Target, an oxidoreductase FAD/NAD(P)-binding domain-containing protein from Vibrio sp. 99-8-1 (possibly a single domain of it): MPCSNRFQIEQNLFSKDQQTLVHAVRHFEDLVYQNEINQLLSKHPGKFKYVPIVSRETIDGMLSGRIPQLLNNRELEKAACLQLNKDQSFIYLCGNPDMVKSTSTTLNQLGFQKHRRSKTGHFSSENYWERKA

Starting binder, a 122-residue nanobody: QVQLVESGGGLVQAGASLRLSCAASGSIDDYQNNAFGWYRQAPGKQRELVAAIINKDDKTNYADSVKGRFTISRDRAKNMVYLQMNSLKPEDTAVYYCNFMGQRGPLIHISWGQGTQVTVSS

A model of the two together, with the target as the first chain:
């Protein structure tokens, strides 16, 4: 199943009491009509924050722009009411290759390391560009 | 917060019609961009979108399996959302949930109703 552009944060890894999904879409309607996101939200009611980024509309109070920029200027943390912390946060990336690469680079510059079999890290990523129908 | 209460479910024969109602209350006007929807969940299956209506312009969307048979609508004065279900089939059997999705600040808030059972017998 192809993944949408998303940035999921597991905060407070010890208690797992809060998760935040940051989801980049083109239009507000894409949030409403996307069955995948609503299925994810129904599995985790009450402990799950959903922060959209809407890239092709200007909507009062809603994030726009690219995830790497919003990480660097701290607008993502502000909107999600959280602080990314290597000791407390784990980040899951999923989406198109350009978003995953640029966001990974930004996370590295902020001191986060990709999780690997040989070395524990602070984020992991998936790329579904070869996904079959 | 937005509270949702579904009603109108029941047992009907295949080919029959049924209208589900969802009474919405609470701070609906606090949400700048929002939508109502109907989802359903059959035993052993994941909850799936049936129909949605965007509050701003009443634009609608339907699952392929219900197009032409189901109609979502609103009564804005009563804060009601309806699902008219015609030509019901046994595969429409599920718990139907009313859903609200709305923007408040930078966050999307989601509310669900308790669900109402629809059973379609042959």
């Amino acid at each position: 199943m192809p993944c949408s552009n998303r940035f999921q944060i597991e905060q407070n890894l010890f208690s797992k009491d809060q998760q935040t999904l940051v989801h980049a879409v083109r239009h507000f309607e894409d949030l409403v009509y996307q069955n995948e996101i609503n299925q994810l939200l129904s599995k985790h009611p009450g402990k799950f924050k959903y922060v959209p980024i809407v890239s092709r509309e200007t909507i009062d109070g809603m994030l726009s722009g690219r995830i790497p920029q919003l990480l660097n200027n701290r607008e993502l943390e502000k909107a999600a009411c959280l602080q990314l912390n290597k000791d407390q946060s784990f980040i899951y990336l999923c989406g198109n290759p350009d978003m995953v690469k640029s966001t990974s680079t930004t996370l590295n510059q902020l001191g986060f390391q990709k999780h690997r079999r040989s070395k524990t890290g602070h984020f992991s990523s998936e790329n579904y560009w070869e996904r079959k129908a | 917060q937005v509270q949702l209460v579904e009603s109108g479910g029941g047992l009907v024969q295949a080919g029959a019609s049924l209208r589900l109602s969802c009474a919405a209350s609470g701070s609906i006007d606090d949400y700048q961009n929002n939508a109502f929807g109907w989802y359903r969940q059959a035993p052993g299956k994941q909850r799936e979108l049936v129909a949605a209506i965007i509050n701003k312009d009443d634009k609608t969307n339907y699952a392929d399996s219900v197009k032409g048979r189901f109609t979502i609508s609103r009564d804005r004065a009563k804060n009601m959302v309806y699902l008219q279900m015609n030509s019901l089939k046994p595969e429409d059997t599920a718990v139907y949930y009313c859903n609200f999705m709305g923007q408040r600040g930078p966050l999307i808030h989601i509310s669900w109703g308790q669900g109402t059972q629809v059973t379609v017998s042959s």

Numbering runs sequentially along each chain, without an antibody scheme. The site on the target spans a mostly helical stretch from F28 to K43, a strand from K49 to P52, a loop from I59 to M62, and A79. The nanobody's CDR1 and CDR2 meet the start of the helical stretch, its framework lies along the rest, and CDR3 reaches the strand and loop.

All structures and binding changes here come from computer prediction, with nothing measured in the lab. Each mutant is built on and compared with the template, the best binder so far.

## K59V and Q103W

Following K59V and Q103W, predicted binding to the target is reduced. In the template, K59 in CDR2 forms a salt bridge with target E29, while Q103 in CDR3 hydrogen-bonds to the backbone of target D60 and rests against target M62. Valine removes the charge and tryptophan adds bulk, but the mutant has no reliable modelled placement to show which matters.

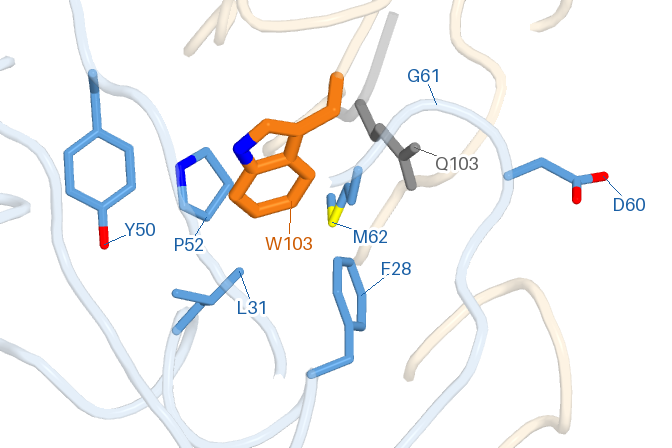
Q103W near target F28, P52, D60 and M62, with the old side chain gray, the new one orange and target residues blue. Only one of the repeated predictions is pictured each time, with dashes for its possible hydrogen bonds; the text follows the consensus of the predictions, so the two can differ.

## N55S and H109D

Swap in N55S and H109D, and the nanobody ends up a far stronger binder in the prediction. Neither position, 55 in CDR2 or 109 in CDR3, touches the target consistently before or after, so direct contacts do not explain the gain. An effect on loop shape is one possibility. This mutant becomes the template.

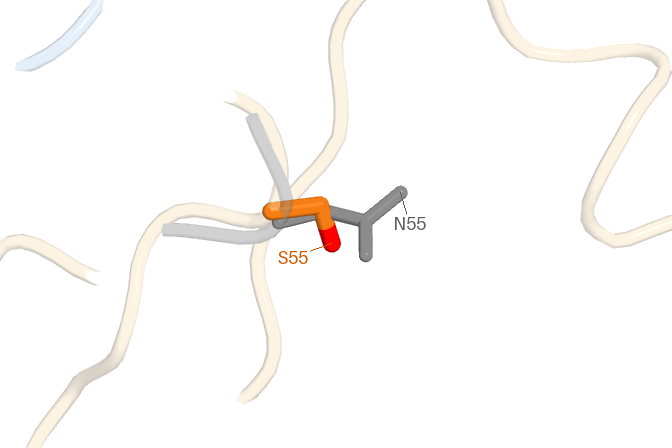
N55S, with no target residue near enough to be drawn.

## Y31H and Q32K

Next is the Y31H and Q32K mutant, whose predicted binding is stronger than the template's. In CDR1, position 31 makes no lasting contact either way. The template's Q32 hydrogen-bonds to the backbone of target D60, whereas K32 forms a salt bridge with that aspartate.

Elsewhere, binder M101, I110 and W112 gain packing against target L31, Y50 and S42, respectively, while binder K59 loses its packing with target E29 but keeps the salt bridge. The new charge pair plausibly helps, though it is not tested alone. Both mutations join the template.

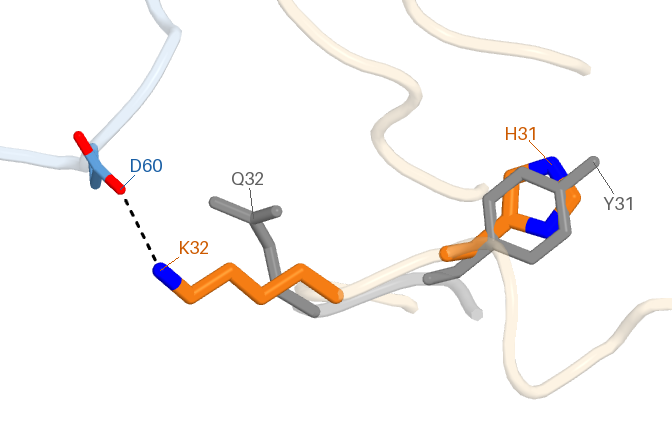
Q32K and Y31H with target D60.

## K56R and Q103Y

Following K56R and Q103Y, modelled binding is greatly reduced. In CDR2, R56 forms a salt bridge with target E57, where lysine had no regular partner. Binder Y103 trades glutamine's hydrogen bond to target D60 for bonds to the backbone of target G61 and M62, and lies against those residues and P52. The framework, however, loses the Q46 hydrogen bond to target Q39 and the R47 contact with target S42. Local gains may come at the price of a poorer overall fit.

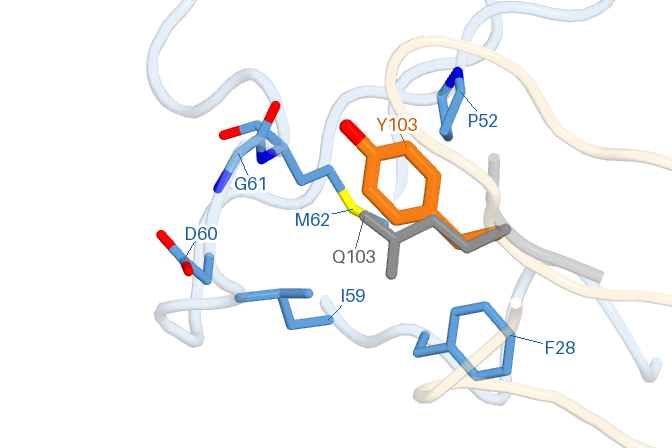
Q103Y with target P52, D60, G61 and M62.

## D57G and I110E

Swap in D57G and I110E, and the nanobody is predicted to bind far more weakly. Binder D57 in CDR2 has no steady partner, while I110 in CDR3 leans on target Y50. The mutant cannot be placed with confidence. A carboxylate probably suits that aromatic surface poorly, although glycine could also loosen CDR2.

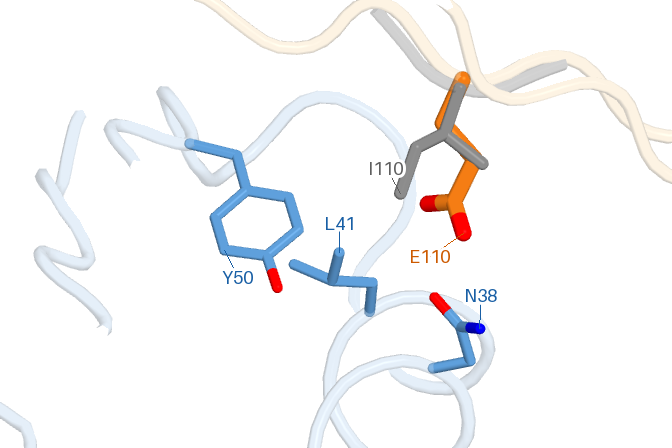
I110E laid onto the template's pose, with target N38, L41 and Y50.

## N33P and I110A

For the N33P and I110A mutant, computed binding is far weaker than the template's. P33 in CDR1 keeps asparagine's contact with target F28 and adds target I59. Binder A110 gives up target Y50 and only grazes target L41. Binder I108 picks up target F28 and M62, but binder R47 and A52 lose target S42 and Y33. This second setback involving I110 suggests a need for hydrophobic bulk there, though proline's backbone constraint may contribute.

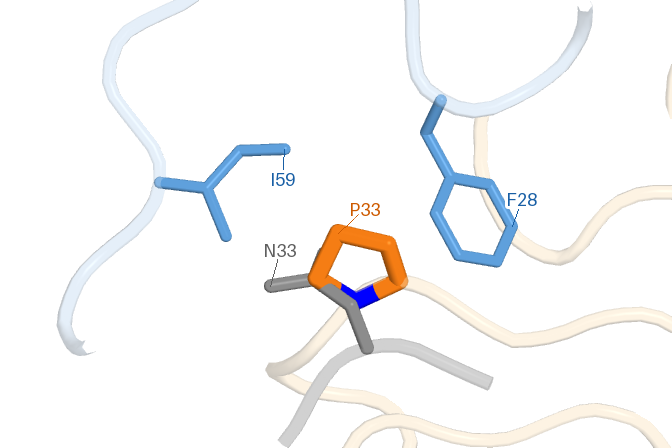
N33P with target F28 and I59.

## K59R and Q103R

Following K59R and Q103R, predicted binding falls sharply. No dependable pose emerges, so the fate of the template's links to target E29, D60 and M62 is unknown. Arginine preserves the charge at binder position 59, so charge there is evidently not enough. Its larger end group may fit poorly at either position.

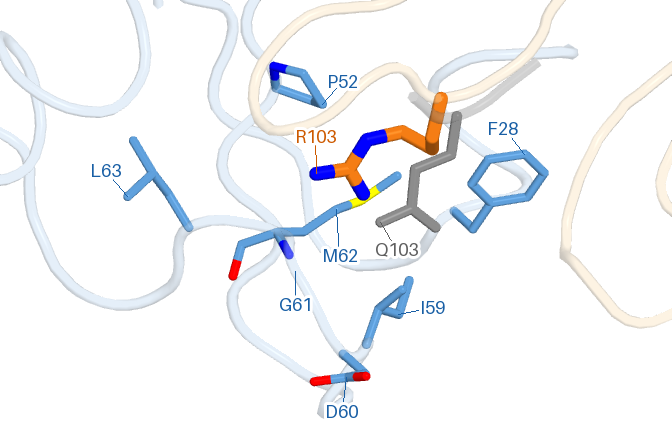
Q103R laid onto the template's pose, with target F28, P52 and I59 to L63.

## N61D and L107P

Bring in N61D and L107P, and the expected result is a much weaker binder. In the template, N61 in CDR2 touches target Y33 and L107 in CDR3 touches target K49. The mutant's placement is uncertain. Proline might distort the neighbouring backbone hydrogen bond between binder I108 and target Y50, and aspartate adds a charge beside an aromatic ring.

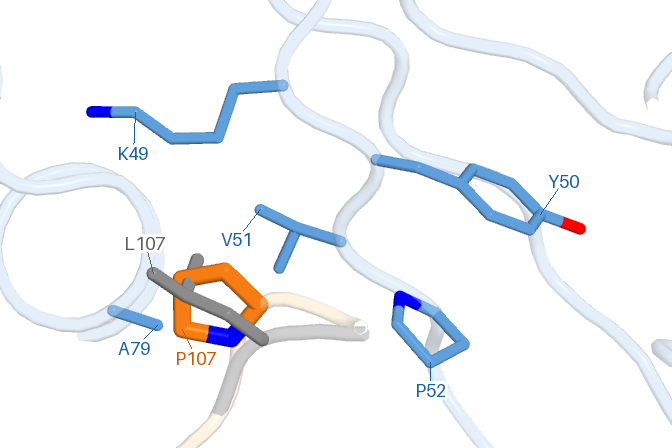
L107P with target K49 to P52 and A79.

## N61Q and I108V

The mutant considered here carries N61Q and I108V, and its modelled binding is far weaker than the template's. Binder Q61 stays against target Y33 and adds a hydrogen bond to it. Binder V108 keeps the backbone bond to target Y50 and the packing with Y50 and P52, but no longer reaches target L31.

Binder Y39 gains a hydrogen bond to the backbone of target V32, while binder A35, R47 and A52 lose target V32, S42 and Y33, respectively. Even conservative changes can matter: isoleucine's extra carbon may fill a needed space, or the longer glutamine may shift the fit.

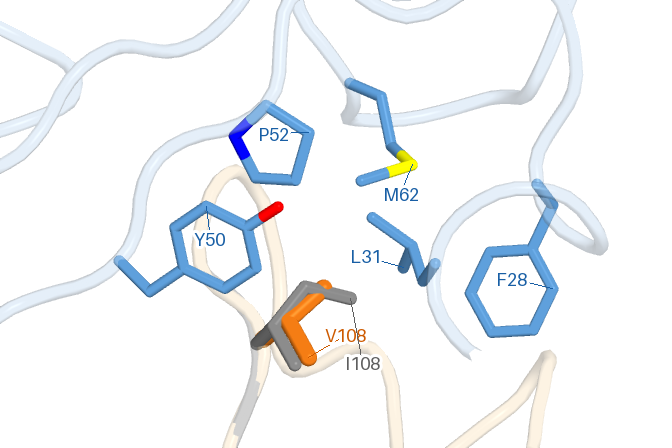
I108V with target L31, Y50 and P52.

## K59Y and Q103L

Following K59Y and Q103L, computed binding is much reduced, and no trustworthy pose is found. Tyrosine cannot reproduce lysine's salt bridge with target E29. Leucine could still touch target M62, but its side chain cannot replace glutamine's hydrogen bond to target D60. Either loss could be responsible.

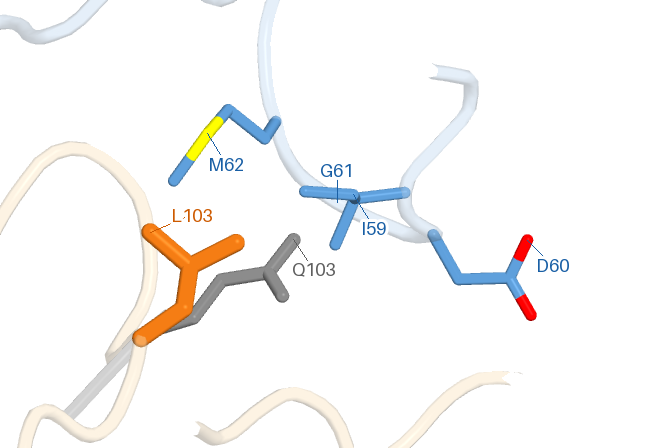
Q103L with target I59 to M62.

## I54V and K59S

Swap in I54V and K59S, and the nanobody ends up with far weaker predicted binding. In CDR2, I54 nestles against target F28, E29 and Y33, whereas valine merely brushes E29. Binder S59 loses the salt bridge to that glutamate, and binder Q46 loses its hydrogen bond to target Q39. Both shorter side chains withdraw from the same patch, which probably explains the drop.

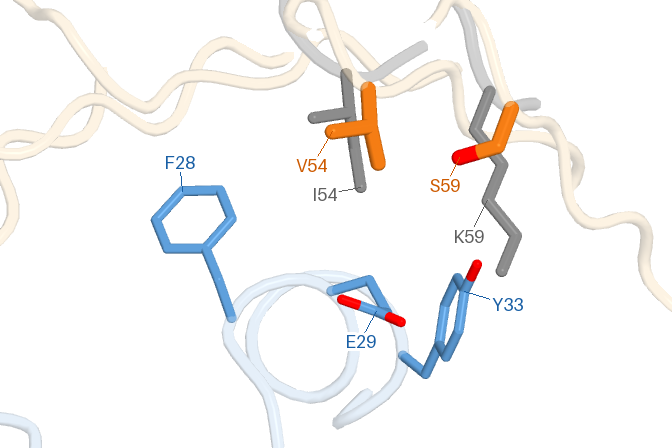
I54V and K59S with target F28, E29 and Y33.

## K32N and P106M

For the K32N and P106M mutant, expected binding is far below the template's. Asparagine lacks the charge that pairs binder K32 with target D60. Methionine replaces a rigid CDR3 proline that sits on target A79, and may relax the loop. With no reliable pose, both explanations remain tentative.

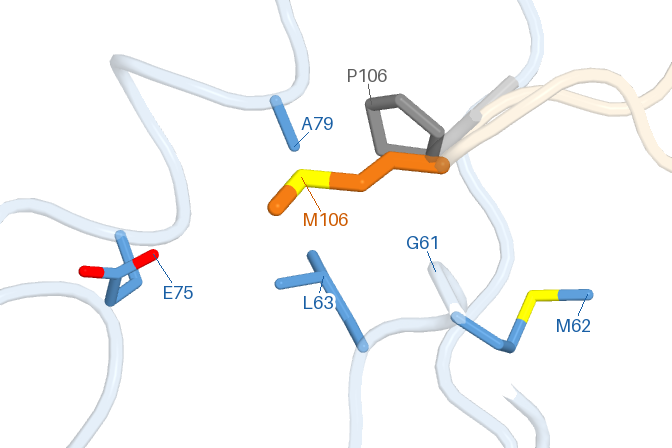
P106M with target M62, E75 and A79.

## N33T and L107F

Following N33T and L107F, predicted binding is essentially unaltered. Binder T33 keeps target F28 and adds I59, while binder F107 keeps target K49 and adds V51 and A80.

Elsewhere, binder Y39 and L49 gain contacts with target V32, and binder K59 regains packing with target E29. Binder A35 and R47 lose target V32 and S42, and binder L49 loses its backbone hydrogen bond to target N35. Gains and losses appear to balance, and the template is retained.

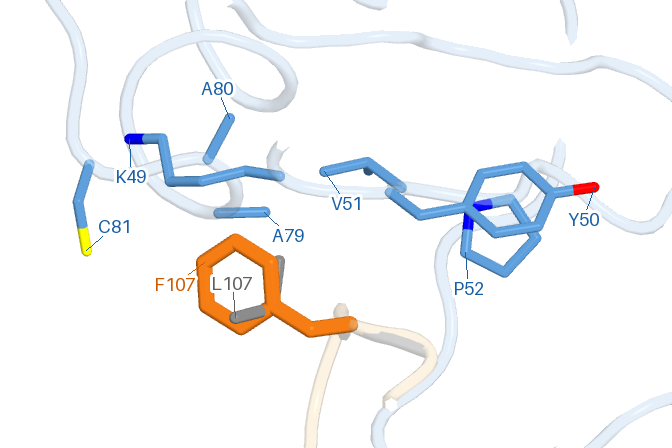
L107F with target K49, V51 and A80.

## Q103I and P106L

Put in Q103I and P106L, and the nanobody is modelled as a far weaker binder. Isoleucine has no amide to bond with the backbone of target D60, and leucine removes the proline ring beside target A79. Either might unsettle CDR3, but the mutant's position on the target is too uncertain to tell.

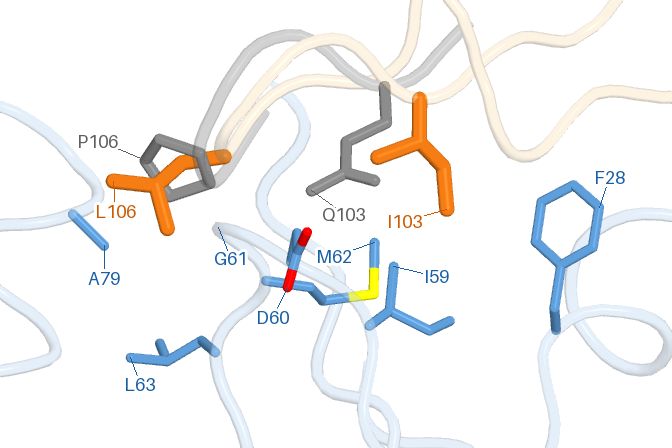
P106L and Q103I with target D60, M62 and A79.

## A52E and N61K

Here the mutations are A52E and N61K, and predicted binding is far weaker than the template's. Both original CDR2 residues touch target Y33. Binder E52 meets target V32 instead, and binder K61 finds no stable partner. Binder L49 also loses target Y33, while binder R47 and M101 lose target S42 and L31. Long, charged side chains seem ill suited to the close packing around this tyrosine.

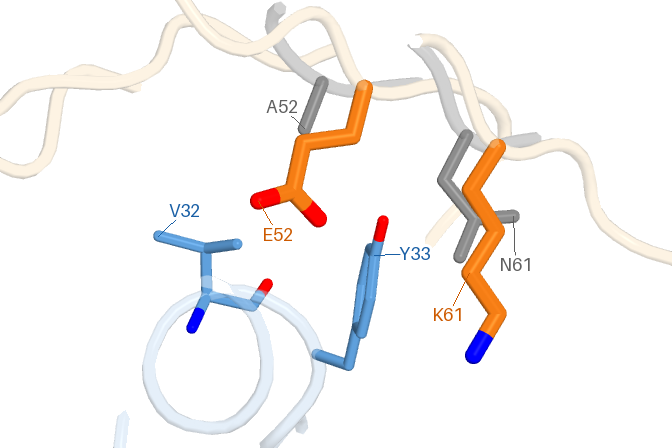
A52E and N61K with target V32 and Y33.

## What the target wants

The best design carries Y31H, Q32K, N55S and H109D. It is predicted to bind far better than the starting nanobody, with a confidently modelled interface.

Its sequence: QVQLVESGGGLVQAGASLRLSCAASGSIDDHKNNAFGWYRQAPGKQRELVAAIISKDDKTNYADSVKGRFTISRDRAKNMVYLQMNSLKPEDTAVYYCNFMGQRGPLIDISWGQGTQVTVSS

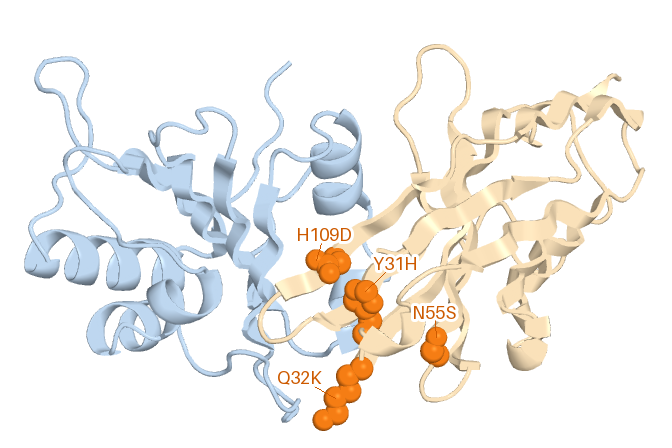
The whole final complex, with the target pale blue, the binder pale orange and side chains that differ from the start as orange spheres.

Because every mutant changes two residues, preferences at single positions are inferences. The predictions favor lysines at binder positions 32 and 59, facing target D60 and E29, and glutamine at binder 103 to bond with the target loop's backbone. They favor isoleucine's hydrophobic bulk at binder 54, against target F28 and Y33, and at binder 108 and 110, around target Y50. Compact, neutral A52 and N61 on the binder suit target Y33, while framework Y39, Q46, R47 and W112 support the interface along target N38 to S42.

The predictions also favor keeping binder S55 and D109 together, despite their lack of steady contacts, and they tolerate threonine at 33 paired with phenylalanine at 107. They argue against shortening the interface isoleucines, placing charges at binder 52, 61 or 110, replacing K59 or Q103, and removing P106 or adding proline at 33 or 107.